Replacement rounds on an antibody Fv against a tick BEN domain-containing protein

The target is a BEN domain-containing protein from hard ticks (Ixodidae), and the sequence used may be just one domain of it.

Target sequence: MQVHLGSDIHIPADKWQRLIDEPKDTLFVRKAAKAIWGLQNLYNRSITGTACRRYLYKGGGPGTSVKKALTPTKLQALKSAFEQHLEKYPSKVQNTKRRSNVNRYLADMLKVLKR

Starting Fv: VH: EVQLVESGGGLVQPGGSLRLSCAASGYTFKFFTIHWVRQAPGKGLEWIGGIEPNYGTAIFSPKFKGRFTISADTSKNTAYLQMNSLRAEDTAVYYCARAFGLNYLLYWGQGTLVTVSS VL: DIQMTQSPSSLSASVGDRVTITCRASSSDVIYYLHWYQQKPGKAPKLLIYSATRLQSGVPSRFSGSRSGTDFTLTISSLQPEDFATYYCQQSANGSTFGQGTKVEIK

Computed backbone of the complex, before any changes:
Amino acid sequence: MQVHLGSDIHIPADKWQRLIDEPKDTLFVRKAAKAIWGLQNLYNRSITGTACRRYLYKGGGPGTSVKKALTPTKLQALKSAFEQHLEKYPSKVQNTKRRSNVNRYLADMLKVLKR
Amino acid sequence: EVQLVESGGGLVQPGGSLRLSCAASGYTFKFFTIHWVRQAPGKGLEWIGGIEPNYGTAIFSPKFKGRFTISADTSKNTAYLQMNSLRAEDTAVYYCARAFGLNYLLYWGQGTLVTVSS
Amino acid sequence: DIQMTQSPSSLSASVGDRVTITCRASSSDVIYYLHWYQQKPGKAPKLLIYSATRLQSGVPSRFSGSRSGTDFTLTISSLQPEDFATYYCQQSANGSTFGQGTKVEIK
């Protein structure tokens, strides 16, 4: 059984129940990313994707160092899940500020995974 | 606070068309699905369909596929139910509802009455 | 297409009674995707129980949900005057389907 997070993005219902019970913003984002992409699929990714222009023009083919963006539909699914987390766990911190931290939490997690 | 307000109900002749609106506020519209549910007088709840506003992807109960369409305008925080080829049995109160979690319908509008009569 | 068979269609009970309402799903896929609503005349439905057994915030603890296989039960442990209403189950595993409803009336 899976939870529909939009645009055919699903996670197992039991994983969703454990995920939505996580009250901490940082841990929620990390657990959601692992559930939506899988740990292996987060390797060598960045939020927006990058290509090294100098590398591409030096006559060598594209190397494995080029980072692919996180899948846009999966990123939107994570943000949808985070909105549900915000509704379940109100805070004195404004939700606008809590939302602004999501990309940073993702970026930090992606850096830890790169090796 | 999450609020949903339906509008556009009224009297329409058989074979006619009508578009209902569901104006949403108090949350980030594009991140939650909106569903349409109807209830004929003295009868139970009947799910029509739902939409993911960010991508415009709609799903429908097989009963309504082909006659009804669901759309959303994220710039207006509004979902729509377009009803065509209306019949007397389509007479009902029409609700919109916003889902949460495993697609349970946590927030509901007040409903708008559609009467299909000659 | 998943069918939800709700029973009974109506019941009469007194304040203080234990009331049980059942929904049977036509598919074993429903598991966590079963939810219970209360509806009073002229009002929109109100969520009581989500994911078969989880109590929605603000709902009195006399309401509970349980599952055995494809059979789901809503229980009101001690019926109160405000509990006279119609109750619906909803599956959300594949699209959505509501049960036919159970009207709980004063005896």

The site combines the target's N-terminal strands and loops (Met1 to Ser7), a helical stretch from Ala13 to Asp21, and a helical face from Thr73 to Lys88. Antibody residues are numbered sequentially along each chain. Every structure and binding effect here is computed, not measured. Each round makes a replacement in the best design so far, the incumbent, and is judged against it.

Round 1. The complex with heavy-chain F31Y is predicted to be about as tight as with the incumbent. In CDR-H1, Phe31 lies against target Lys79, Ser80 and Glu83, and its backbone hydrogen-bonds to Ser80. Tyrosine keeps all of this and also reaches Gln76. The shared ring probably does the work, with the hydroxyl adding little. Phe31 stays.

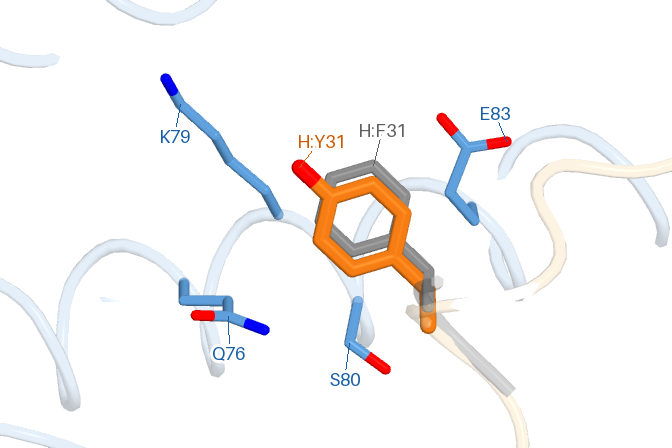
Heavy-chain F31Y beside target Gln76, Lys79, Ser80 and Glu83, with the old side chain in gray, the new one in orange and target residues in blue. Here and below, any dashes link polar atoms that lie close in one sampled model; the text counts only contacts that most of the models share.

Round 2. With heavy-chain N103L, predicted affinity falls sharply. Asn103 in CDR-H3 has no persistent contact with the target, yet the leucine variant cannot be placed reliably. The contacts do not explain this, though asparagine may help shape the loop. The replacement is dropped.

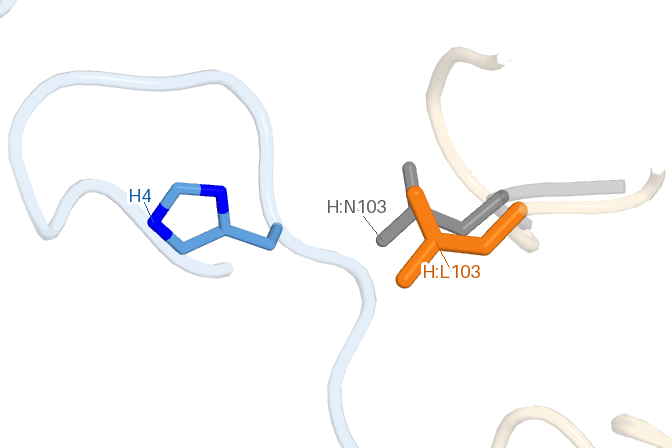
Heavy-chain N103L with target His4.

Round 3. The computed binding call for light-chain Y33D is a large loss. Tyr33 in CDR-L1 rests against target Met1 and hydrogen-bonds to the backbone of Gln2, whereas the aspartate variant has no dependable binding geometry. A short, charged side chain is probably a poor substitute for a ring beside greasy methionine. Tyr33 is retained.

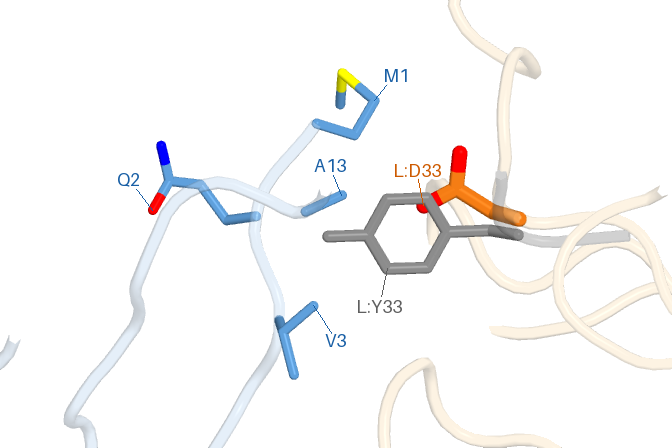
Light-chain Y33D with target Met1, Gln2, Val3 and Ala13.

Round 4. Upon heavy-chain Y107W, the modelled complex forms about as readily as before. Tyr107 in CDR-H3 only grazes target Glu87, while tryptophan hydrogen-bonds to it. Heavy-chain Glu52 also gains a hydrogen bond to target His4. Such bonds may do little more than replace bonds to water, and the incumbent stands.

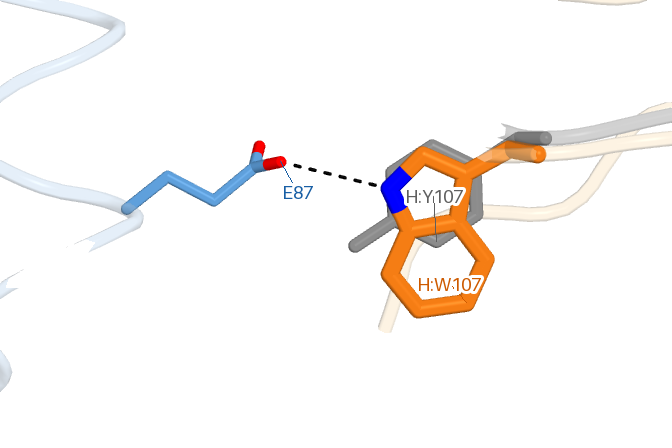
Heavy-chain Y107W with target Glu87.

Round 5. Following heavy-chain Y55N, predicted binding is essentially unaltered. Tyr55 in CDR-H2 leans on target Ser7, which the smaller asparagine only brushes, and the bond from heavy-chain Glu52 to target His4 appears again. Either the ring contributes little in this arrangement or the new bond offsets its loss. Tyr55 stays.

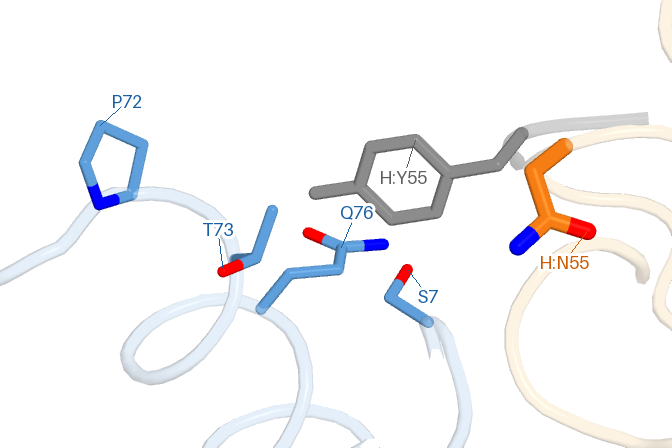
Heavy-chain Y55N with target Ser7, Pro72, Thr73 and Gln76.

Round 6. Light-chain W substitution Y33W is classed by prediction as strongly affinity-reducing. The tyrosine's contacts with target Met1 and Gln2 give way to an uncertain placement of the Fv. Since tryptophan is also aromatic, a ring alone is apparently not enough, and the indole may be too bulky beside the target's N-terminal strand. It is set aside.

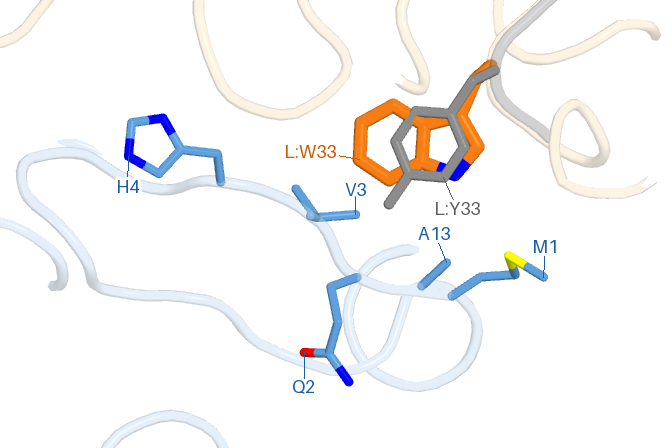
Light-chain Y33W with target Met1, Gln2, Val3, His4 and Ala13.

Round 7. The complex bearing heavy-chain F100I is expected to be far looser than with the incumbent. Phe100 in CDR-H3 lies against Gln84 and Glu87 on the target helix, and no trustworthy arrangement emerges with isoleucine. Both are hydrophobic, so the shorter, branched side chain probably lacks the reach or flat shape needed here. Phe100 remains.

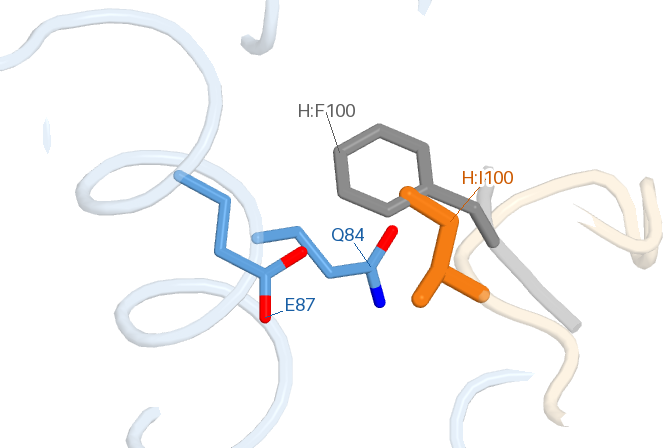
Heavy-chain F100I with target Gln84 and Glu87.

Round 8. With light-chain D29S, affinity for the target is predicted to increase. Asp29 in CDR-L1 sits against target Met1. Serine makes only glancing contact there, while light-chain Tyr32 gains contact with target Asp14. Removing a carboxylate from beside a nonpolar side chain, and from a loop that approaches acidic Asp14, may let CDR-L1 settle more comfortably. This variant becomes the incumbent.

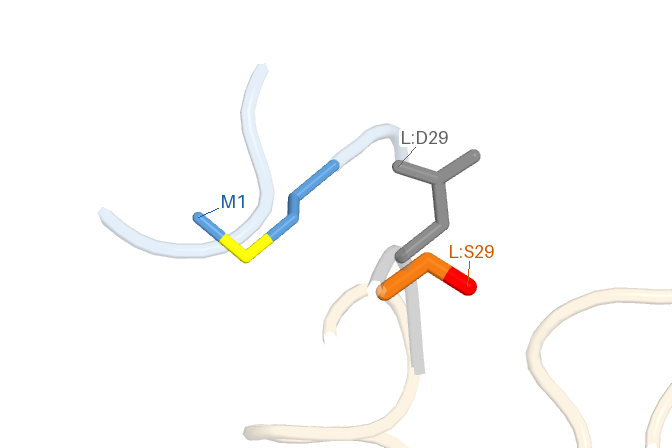
Light-chain D29S with target Met1.

Round 9. The predicted call for heavy-chain F100Y is a large loss. Where phenylalanine meets target Gln84 and Glu87, tyrosine leaves the complex poorly defined. Only a hydroxyl is added, which suggests that the ring's tip has no room or no polar partner. Together with the isoleucine result, this points to a close fit for phenylalanine, which is kept.

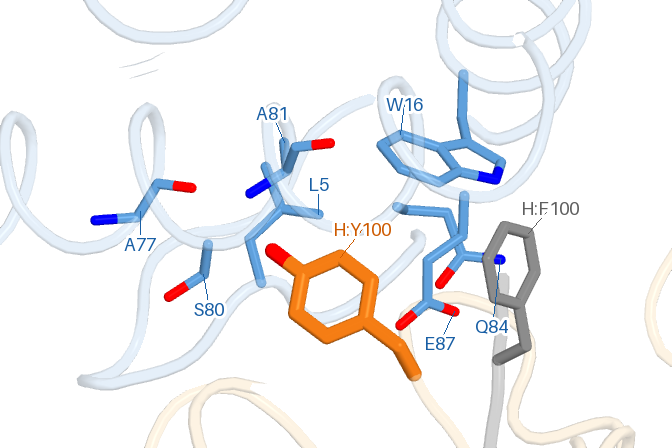
Heavy-chain F100Y with target Leu5, Trp16, Ala77, Ser80, Ala81, Gln84 and Glu87.

Round 10. Upon light-chain I31F, the modelled complex forms much less readily. Ile31 in CDR-L1 makes a hydrophobic contact with target Met1, but the phenylalanine variant has no reliable placement. The larger, rigid ring may crowd the methionine or distort its own loop. Ile31 stays.

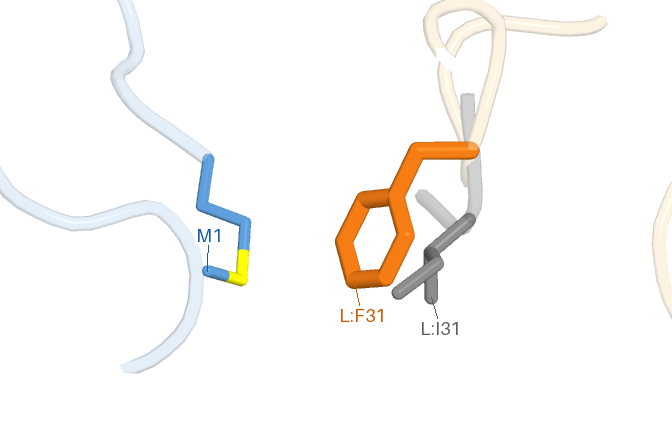
Light-chain I31F with target Met1.

Round 11. Following heavy-chain F32H, predicted binding is greatly reduced. Phe32 in CDR-H1 covers target Glu83 and Gln84, and with histidine the binding geometry becomes uncertain. Although these target residues are polar, their methylene groups offer a nonpolar surface that probably suits phenylalanine better than a smaller, polar ring. The incumbent is unchanged.

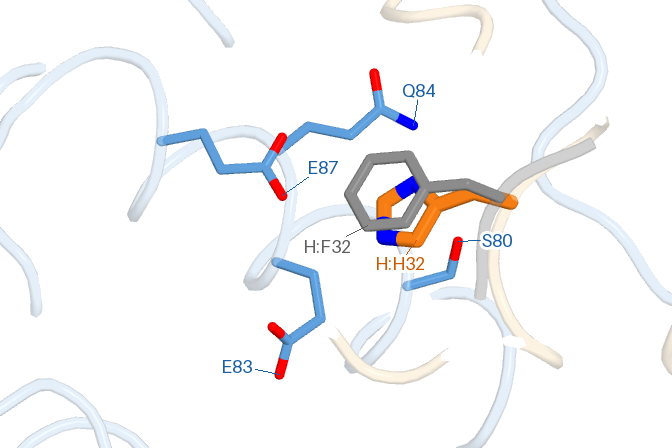
Heavy-chain F32H with target Ser80, Glu83, Gln84 and Glu87.

Round 12. For light-chain R54L, the computed classification is strongly affinity-reducing. Arg54 in CDR-L2 lies along target Gln17, hydrogen-bonds to it and forms a salt bridge with Asp21, though it also sits near the like charge of Lys88. The leucine variant yields no convincing complex. Leucine can make neither polar interaction, and that loss probably outweighs any relief from repulsion. Arg54 is kept.

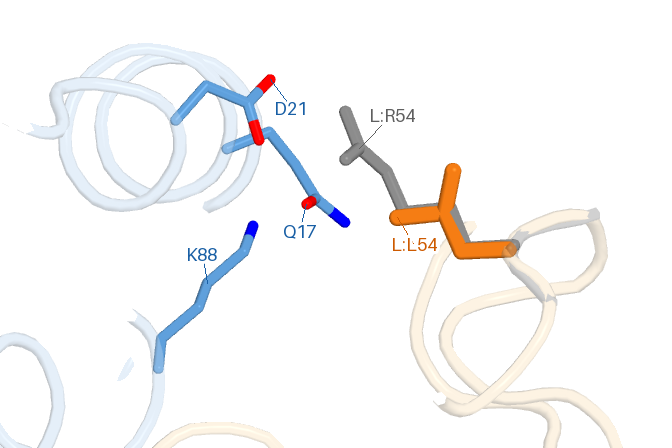
Light-chain R54L, with the variant laid onto the earlier design's pose, beside target Gln17, Asp21 and Lys88.

Round 13. The complex with heavy-chain T28G is predicted to be little different from that with the incumbent. Thr28 in CDR-H1 hydrogen-bonds to target Glu83. Glycine has no lasting target contact, while heavy-chain Phe31 picks up target Gln76. The threonine's bond therefore looks dispensable, but removing it brings no advantage, so Thr28 stays.

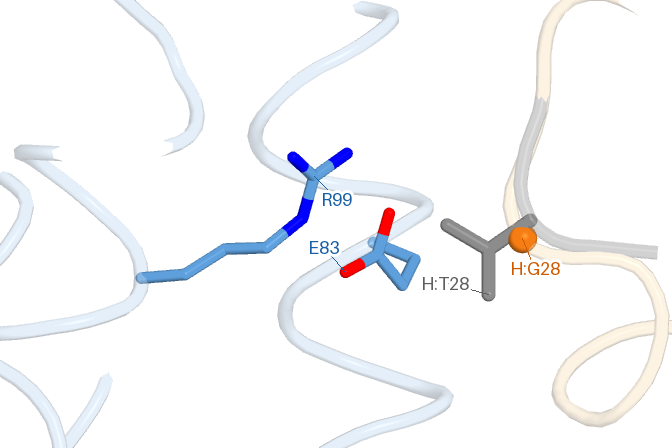
Heavy-chain T28G with target Glu83 and Arg99.

Round 14. With light-chain Y33F, predicted affinity rises sharply. In the incumbent, Tyr33 touches target Met1 and Ala13 and hydrogen-bonds to the Gln2 backbone. Phenylalanine gives up that bond and sits against Val3 and Ala13. This nonpolar patch seems to suit a plain ring of moderate size, consistent with the losses for aspartate and tryptophan. The heavy-chain contacts shift too: the Lys30 backbone hydrogen-bonds to target Gln76, Phe31 also meets Gln76, and Tyr55 reaches Thr73. Meanwhile, heavy-chain Thr28 loses its bond to Glu83, Phe100 leaves Glu87, and the Gly101 backbone loses its bond to Gln84. The gain may thus reflect a reseating of the whole Fv. This variant becomes the incumbent.

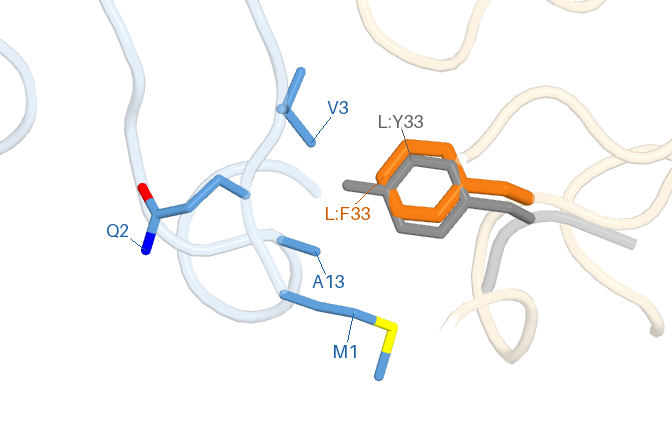
Light-chain Y33F with target Met1, Gln2, Val3 and Ala13.

Round 15. The modelled binding call for heavy-chain Y55I is a loss. Tyr55 now spans target Ser7, Thr73 and Gln76, whereas isoleucine just skims Ser7. A hydrogen bond gained between heavy-chain Glu52 and Ser7 does not make up the difference. Asparagine was tolerated when the ring met only Ser7, so the ring may matter more now that it reaches the helix, although the two replacements also differ in chemistry. Tyr55 is retained.

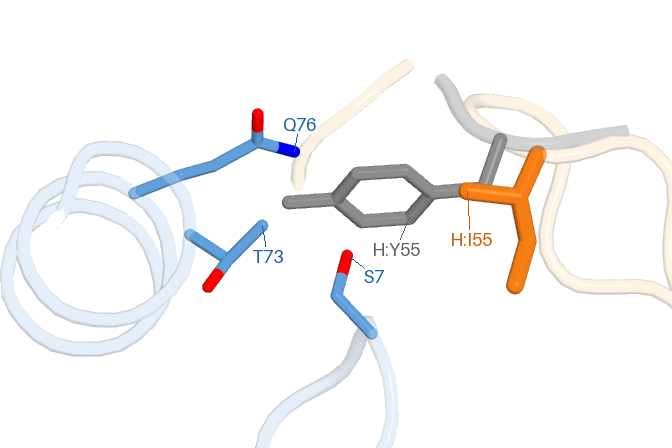
Heavy-chain Y55I with target Ser7, Thr73 and Gln76.

The best design overall carries light-chain D29S/Y33F and an unchanged heavy chain. It is predicted to bind far better than the starting Fv, and its interface is modelled with confidence.

Final Fv: VH: EVQLVESGGGLVQPGGSLRLSCAASGYTFKFFTIHWVRQAPGKGLEWIGGIEPNYGTAIFSPKFKGRFTISADTSKNTAYLQMNSLRAEDTAVYYCARAFGLNYLLYWGQGTLVTVSS VL: DIQMTQSPSSLSASVGDRVTITCRASSSSVIYFLHWYQQKPGKAPKLLIYSATRLQSGVPSRFSGSRSGTDFTLTISSLQPEDFATYYCQQSANGSTFGQGTKVEIK

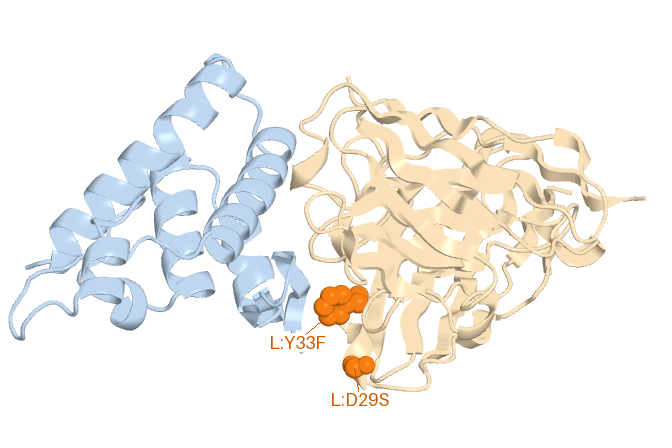
The whole final complex, with the target in pale blue, the binder in pale orange and the side chains of light-chain D29S/Y33F as orange spheres.

Against this target, the predictions favor closely fitted aromatic rings flanked by polar anchors. In the final model, heavy-chain Phe100 nestles among target Leu5, Trp16, Ser80, Ala81 and Gln84, and heavy-chain Phe32 covers Glu83 and Gln84. Phenylalanine is preferred at both positions, while heavy-chain position 31 accepts phenylalanine or tyrosine. Heavy-chain Tyr55 is worth keeping where it reaches Thr73 and Gln76, and so is heavy-chain Asn103, despite its lack of steady target contact.

Near the target's N-terminus, the predictions favor light-chain Phe33 against Val3 and Ala13, light-chain Ile31 against Met1, and a small, neutral serine at light-chain position 29. Light-chain Arg54 supplies the long, positive side chain suited to Gln17 and Asp21. The salt bridge from heavy-chain Arg98 to target Glu87 and the contact of heavy-chain Leu102 with Trp16 appear in both the starting and final models, but neither is tested.

The predictions argue against aspartate at light-chain positions 29 and 33, extra bulk at light-chain 31 and 33, and a hydroxyl on the ring at heavy-chain 100 or light-chain 33. They give little reason to chase additional hydrogen bonds, since the largest computed gain comes from a replacement that gives one up for a nonpolar contact.